# A Helical Minibinder Against a Winged Helix-Turn-Helix Regulator

The target is a winged helix-turn-helix transcriptional regulator from Bacteroidota.

Target sequence: MAMIMEIIGGKWKPCLIHNIWHGHRRPSELQRLNPKASRRVLYQQLQELEEHGIIERVVYPVLPPKVEYFLTELGNSLLPVISVMDEWGAQYLSNPSKQPLLSKEV

Starting binder sequence: SPDYSPKAVELILSILFALVDFINEARSFLRNARRSGSASEEEIEDARSFLRVARKMARALLKIMAKTKSPRLRYEKRKYADVVIKQ

Predicted complex (target, then binder):
Amino acid sequence: MAMIMEIIGGKWKPCLIHNIWHGHRRPSELQRLNPKASRRVLYQQLQELEEHGIIERVVYPVLPPKVEYFLTELGNSLLPVISVMDEWGAQYLSNPSKQPLLSKEV
Amino acid sequence: SPDYSPKAVELILSILFALVDFINEARSFLRNARRSGSASEEEIEDARSFLRVARKMARALLKIMAKTKSPRLRYEKRKYADVVIKQ
Repeated sequence: MAMIMEIIGGKWKPCLIHNIWHGHRRPSELQRLNPKASRRVLYQQLQELEEHGIIERVVYPVLPPKVEYFLTELGNSLLPVISVMDEWGAQYLSNPSKQPLLSKEV
Repeated sequence: SPDYSPKAVELILSILFALVDFINEARSFLRNARRSGSASEEEIEDARSFLRVARKMARALLKIMAKTKSPRLRYEKRKYADVVIKQ
């Protein structure tokens, strides 16, 4: 489970993927939607998602330059997996005392 | 039908292997709990919930793998399908 959390689970990666899927693709908008994340951490996680091929970064030839992130084919394909993990986290982690399998990891 | 890059194939497989490991761990826990009676009802229900979620994630991933012509993904899908489907 630690590897899944590292790849798609990080503190902000599921949120970023869902934001992009809903059409929030600009870096400033992604930061606004995730105000508790430091700028450095958020951009690091965007870079990791790009490196894993989950999102792609597009730079438009306009002035000033416009940058948007899009889900790749892989990113769209992984949405069902990410959604199941998010549903479970919302239901299960709301009561930390009822999570012995996860507590062994931490 | 997507033609995933080598990096994407490795990511899919890394996720699959982690899910299979969690499924096997949860099944082992439940078998030992039934045999020994040493686990609380809460611990047993938590393990069942975890197993259900991990299997649901793995089934979604196997669907992704079924749509590709990658020989590596087809081989691993076939190898692990029984683990995911088995009760």

All structures and binding effects here are model predictions, and experiments might show otherwise.

## The inner faces of the binder's helices

The first candidate has lysine in place of Leu19, leucine in place of Phe22 and tyrosine in place of Glu43. Versus the starting design, which serves as the template, it is probably a far weaker binder. In the template, Leu19 rests on target Ile4 and Phe22 on target Met1, while Glu43 has no lasting contact. The candidate finds no reliable binding position, possibly because lysine brings a charge onto a nonpolar surface.

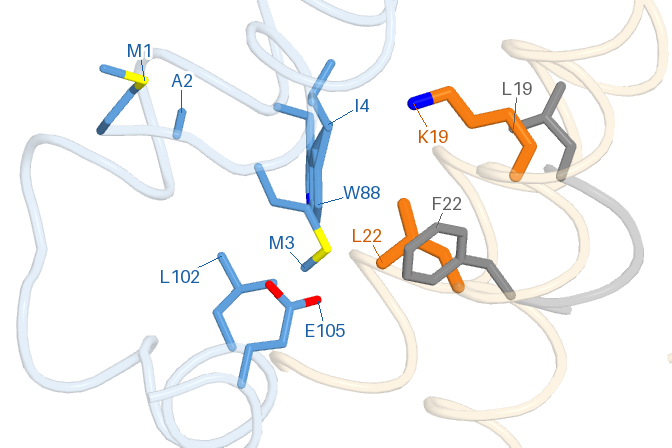
Lysine in place of Leu19 and leucine in place of Phe22 near target Met1 and Ile4, with old side chains gray, new ones orange and target residues blue. Throughout, dashed lines are the polar contacts of just the one model drawn; the text follows the consensus of the predictions, so the two can differ.

A binder with aspartate in place of Glu42 and phenylalanine in place of Leu61 is predicted to be a much weaker hit than the template. Glu42 only grazes the target, whereas Leu61 sits against target Val81. Again the model cannot place the binder with confidence; a rigid ring may be too bulky at position 61.

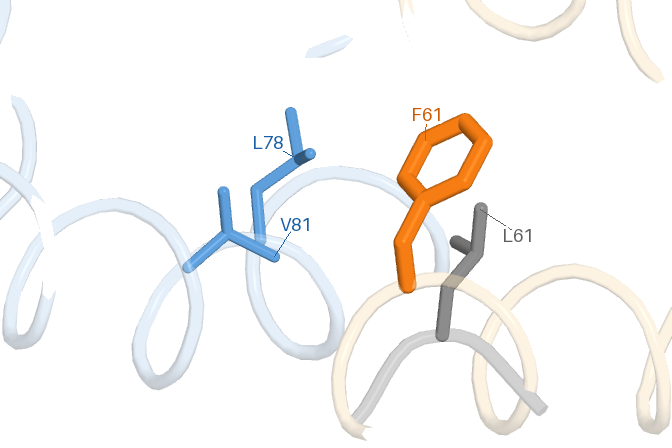
Phenylalanine in place of Leu61, with target Leu78 and Val81.

Next come phenylalanine in place of Leu11, glutamine in place of Ala18 and tyrosine in place of Asp46. The model estimates that they greatly boost binding. Phe11 keeps the leucine's contacts with target His52 and Ile54 and trades target Ile7 for Ile8. Gln18 gives up alanine's contact with target Ile4 to lie on target Ile7 and hydrogen-bond to its backbone. Where Asp46 meets target Lys98, Tyr46 spreads over target Trp88, Tyr92, Leu101 and Leu102, a nonpolar cluster well suited to a ring. Any of these edits could contribute, and the candidate becomes the template.

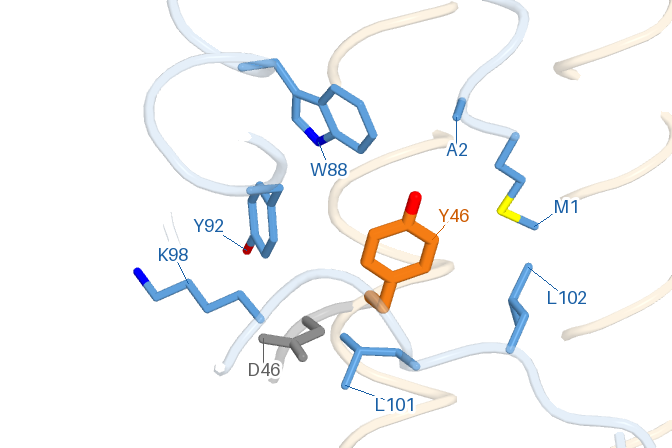
Tyrosine in place of Asp46, with target Trp88, Tyr92, Lys98, Leu101 and Leu102.

With methionine in place of Tyr46 and leucine in place of Val53, the candidate is probably a far weaker binder than the template. Met46 touches target Lys98 and Leu101 but leaves target Trp88, Tyr92 and Leu102. Leu53 adds target Ile4 to valine's contacts, which apparently cannot make up for the missing ring.

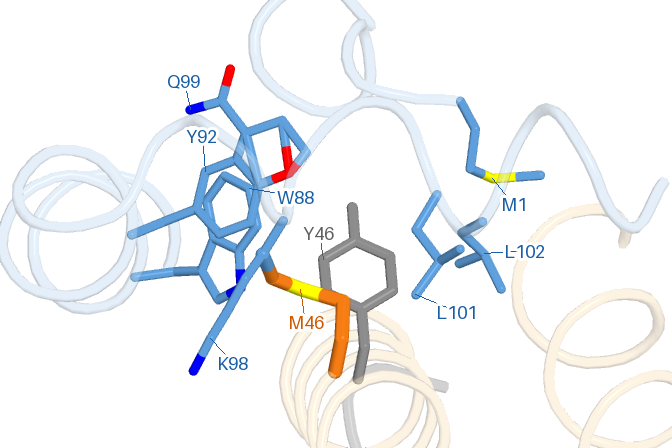
Methionine in place of Tyr46, with target Trp88, Tyr92, Lys98 and Leu101.

## The nonpolar center and its borders

A binder with phenylalanine in place of both Ile15 and Ile64, and valine in place of Met57, is expected to be a much weaker hit. Both rings reach additional target residues, but the short Val57 loses target Ile4 and Val81, and binder Gln18 loses its hydrogen bond. The extra bulk may disturb the surrounding fit, so more contact need not mean better packing.

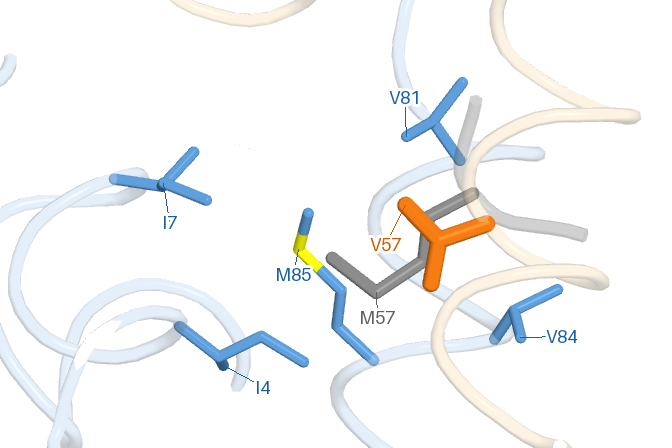
Valine in place of Met57, with target Ile4, Val81, Val84 and Met85.

Another candidate carries arginine in place of Lys7, glutamate in place of Leu19 and leucine in place of Ala54. By the model's estimate, binding diminishes sharply. Arg7 settles against target Glu51, which lysine only brushes, and Leu54 remains marginal. Glu19 loosens leucine's hold on target Ile7, and binder Phe22, Phe50 and Met57 all leave target Ile4. A carboxylate among these hydrocarbon side chains is a plausible cause.

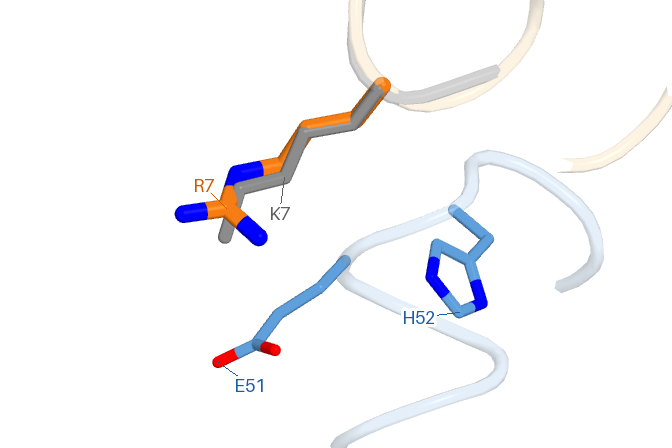
Arginine in place of Lys7, with target Glu51 and His52.

With serine in place of Ala8 and alanine in place of Val53, the candidate is probably a stronger binder than the template. Ala8 scarcely reaches the target, but the hydroxyl of Ser8 hydrogen-bonds to the backbone of target His52. Ala53 releases target Val84 and stays on target Trp88, perhaps letting the helix sit closer, as binder Met57 now reaches target Ile7. Binder Ser49 loses a hydrogen bond to target Tyr92, but both edits pass into the template.

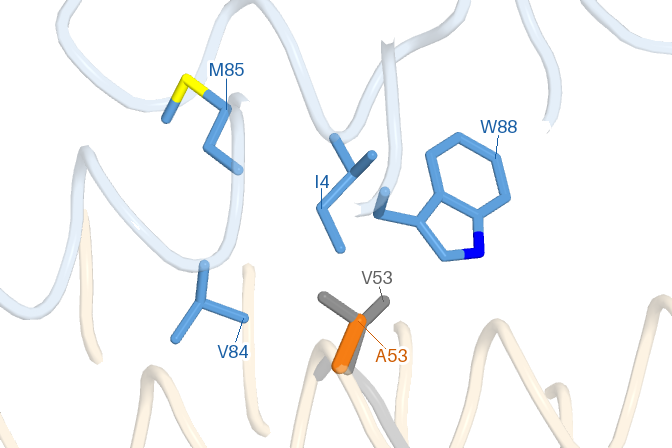
Alanine in place of Val53, with target Val84 and Trp88.

## The edge around target Ser77

A binder with methionine in place of Glu42, glycine in place of Ala54 and proline in place of Ile64 is predicted to be a weaker hit. Met42 touches target Pro100 just as glutamate does, and Gly54 loses a faint contact with target Ile4. Pro64 keeps target Ser77 but not Leu78. Glycine and proline both tend to destabilize helices, which may matter as much as the lost packing.

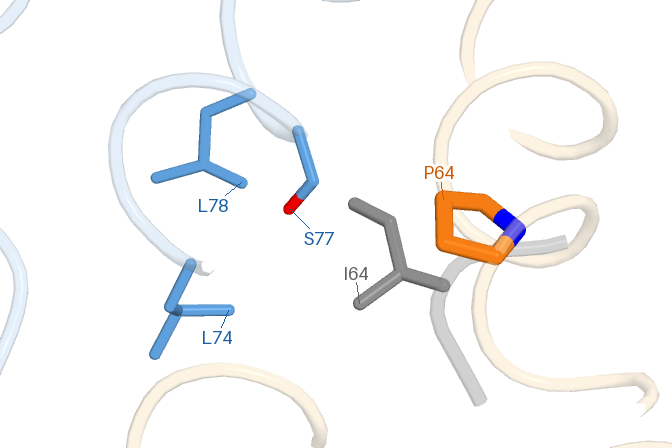
Proline in place of Ile64, with target Leu74, Ser77 and Leu78.

Leucine in place of Lys56, together with glutamine in place of Ile64, is estimated to diminish binding greatly. Leu56 lies on target Val84 as the lysine does, gaining no new partner. Gln64 retains target Ser77 but loses Leu78, while binder Leu19 and Met57 come away from target Ile7. A polar amide seems a poor substitute for isoleucine here.

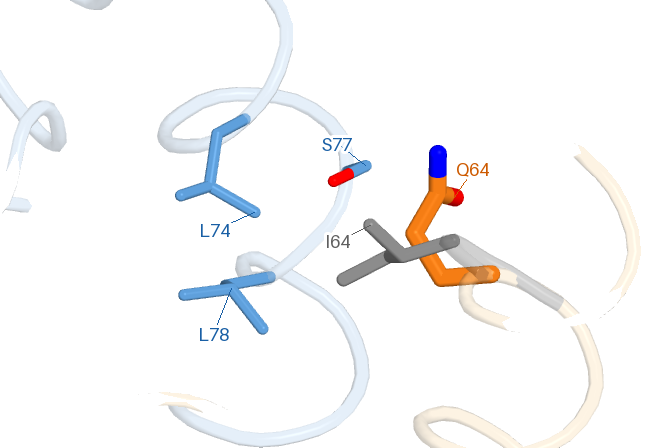
Glutamine in place of Ile64, with target Leu74, Ser77 and Leu78.

The next candidate has isoleucine in place of both Pro2 and Leu61, and threonine in place of Ser38. Versus the template, it is probably the stronger binder. Ile2 meets target Glu73, where proline has no steady hold, and Ile61 turns a glancing contact with target Val81 into proper packing. Position 38 stays off the interface. Binder Leu19 regains target Ile4, and binder Ile64 shifts from target Leu78 to Leu74. The isoleucines are the likelier contributors, and all three edits join the template.

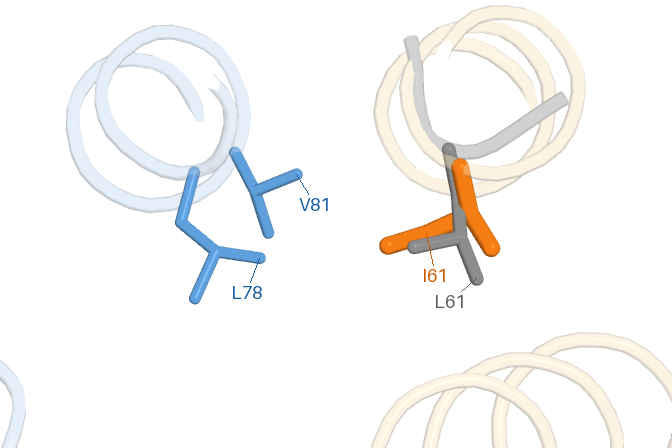
Isoleucine in place of Leu61, with target Leu78 and Val81.

A binder with phenylalanine in place of Glu42 and tyrosine in place of Ile64 is expected to be a far weaker hit. The template's Glu42 just skims target Leu101, while Ile64 fits against target Leu74 and Ser77. No dependable arrangement emerges for the candidate, so crowding by the tyrosine remains a conjecture.

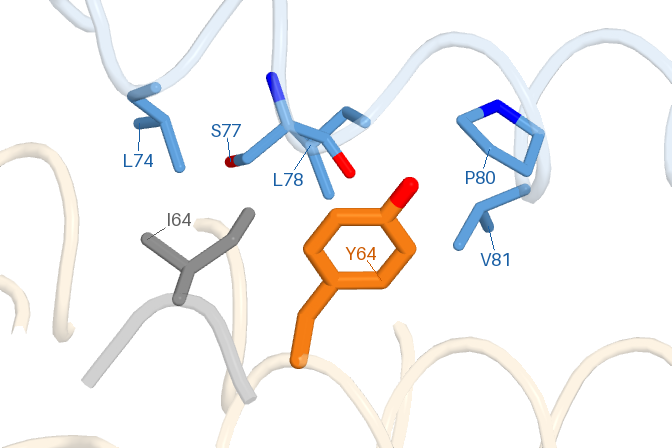
Tyrosine in place of Ile64, with target Leu74, Ser77 and Leu78.

## The surfaces around target Ile7 and Trp88

Asparagine in place of Phe22, arginine in place of Glu43 and serine in place of Tyr46 are computed to diminish binding. Phe22 covers target Met3, Ile4 and Ile7, whereas Asn22 only brushes that region. Ser46 exchanges the whole cluster around target Trp88 for target Pro100, which Arg43 also grazes. Small polar groups probably cannot replace the surface that the rings bury.

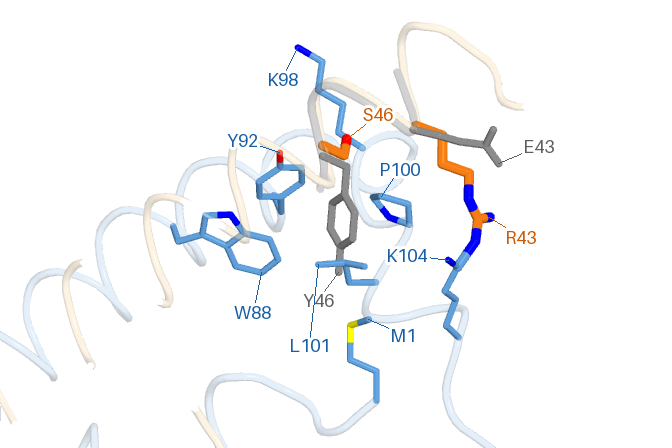
Serine in place of Tyr46 and arginine in place of Glu43, with target Trp88, Tyr92 and Pro100.

With serine in place of Phe11, methionine in place of Ile15 and isoleucine in place of Met57, the candidate is probably a much weaker binder. Ser11 hydrogen-bonds to the backbone of target His52 but abandons target Ile8, Ile54 and Leu78. Met15 picks up target Leu78, while Ile57 keeps only target Val84. Binder Gln18 also loses its hydrogen bond. The new polar link seems poor compensation for so much lost packing.

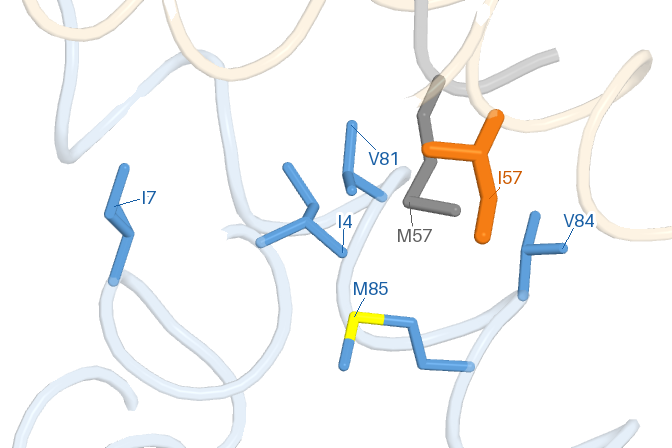
Isoleucine in place of Met57, with target Ile4, Val81, Val84 and Met85.

A binder with isoleucine in place of Leu19, glutamine in place of Phe22 and serine in place of Glu45 is predicted to be a weaker hit. Ile19 holds target Ile7 but not Ile4, and Gln22 merely grazes target Met1 and Ala2. Ser45 drops a slight contact with target Tyr92. Reduced cover over target Ile4 offers a likely explanation.

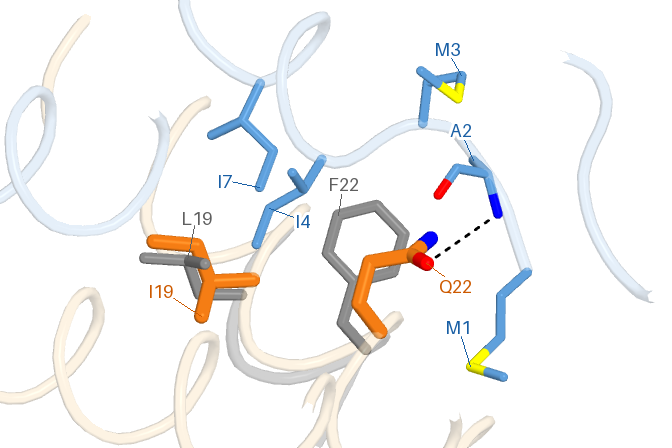
Glutamine in place of Phe22 and isoleucine in place of Leu19, with target Met1, Ala2, Ile4 and Ile7.

For isoleucine in place of Phe11, alanine in place of Glu45 and leucine in place of Ile64, the model estimates a large loss of binding. Ile11 trades target Ile8, Ile54 and Leu78 for Ile7 and Leu74. Leu64 loses target Leu74, and position 45 stays peripheral. The binder shifts, breaking the hydrogen bonds of its Ser8 and Gln18, which suggests that shape matters even among nonpolar side chains.

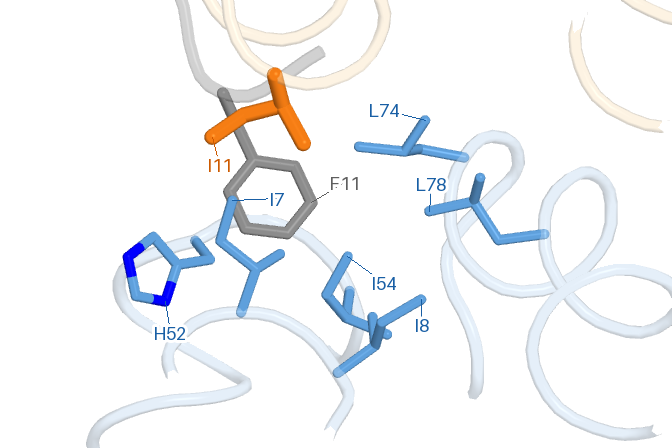
Isoleucine in place of Phe11, with target Ile7, Ile8, His52, Ile54 and Leu74.

With leucine in place of Tyr4 and glutamine in place of Leu19, the candidate is probably a far weaker binder than the template. Leu4 preserves tyrosine's contact with target Leu74. Gln19, however, leaves target Ile4 and hardly reaches Ile7, and neighboring Gln18 detaches from that same target isoleucine. Even an uncharged polar group appears ill suited to position 19.

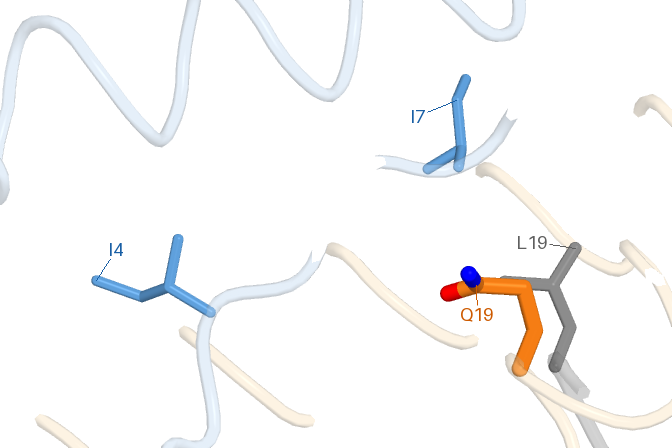
Glutamine in place of Leu19, with target Ile4 and Ile7.

A binder with lysine in place of Ile2, aspartate in place of Ala53 and phenylalanine in place of Met57 is expected to be a much weaker hit. Lys2 adds a salt bridge to target Glu73, and Asp53 a hydrogen bond to target Trp88. Yet Phe57 swaps target Ile4 and Val81 for Trp88, the binder moves, and its Ser49 hydrogen bond and Tyr46 packing with that tryptophan disappear. Crowding, or the cost of burying aspartate, may outweigh the new polar links.

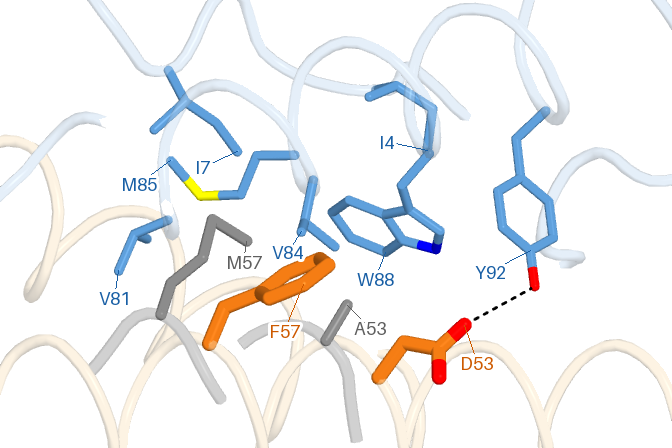
Phenylalanine in place of Met57 and aspartate in place of Ala53, with target Ile4, Val81, Val84, Met85 and Trp88.

Arginine in place of Glu43, with lysine in place of Phe50, leaves estimated binding essentially unchanged. Position 43 has no stable contact either way. Lys50 loses target Ile4, as does binder Leu19, but still lies on target Trp88, presumably through its hydrocarbon stem. The contacts do not explain why these losses cost so little. The template stands.

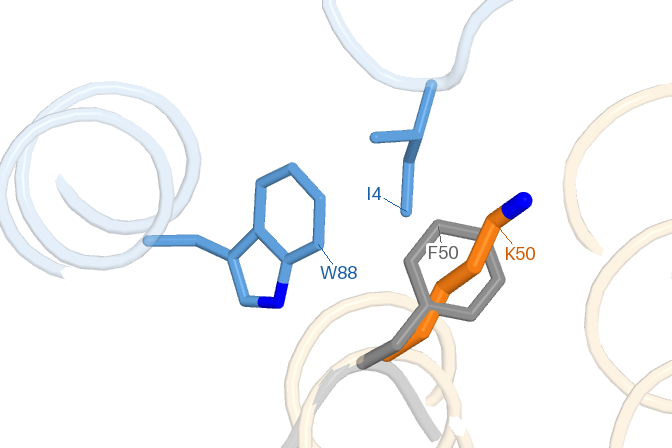
Lysine in place of Phe50, with target Ile4 and Trp88.

## What the target asks of a binder

The best design combines the three accepted sets of edits: Phe11, Gln18 and Tyr46; Ser8 and Ala53; and Ile2, Thr38 and Ile61. Its interface is confidently modelled, and it is predicted to bind far better than the starting design.

Final binder sequence: SIDYSPKSVEFILSILFQLVDFINEARSFLRNARRSGTASEEEIEYARSFLRAARKMARAILKIMAKTKSPRLRYEKRKYADVVIKQ

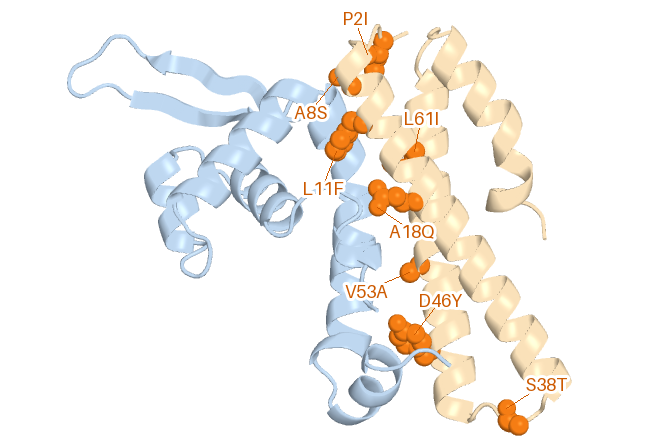
The final complex, with the target pale blue, the binder pale orange and side chains that differ from the start as orange spheres.

Because edits always come in groups, preferences at single positions are inferences. The predictions favor a largely nonpolar interface with aromatic rings at binder positions 11, beside target His52 and Ile54; 22, over target Met3, Ile4 and Ile7; and 46, in the cluster around target Trp88. Between them, they favor binder Leu19 on target Ile4 and Ile7, a long, flexible Met57 spanning target Ile4, Val81, Val84 and Met85, a small Ala53, and isoleucine at 15, 61 and 64. Binder Ser8 and Gln18 supply hydrogen bonds to the target backbone, while position 50 appears to tolerate lysine.

The predictions disfavor polar or charged groups at binder position 19, smaller replacements for the rings at 11, 22 and 46, branched side chains or a ring at 57, and rings at 61 or 64. They also argue against gaining a hydrogen bond or salt bridge at the expense of the nonpolar fit.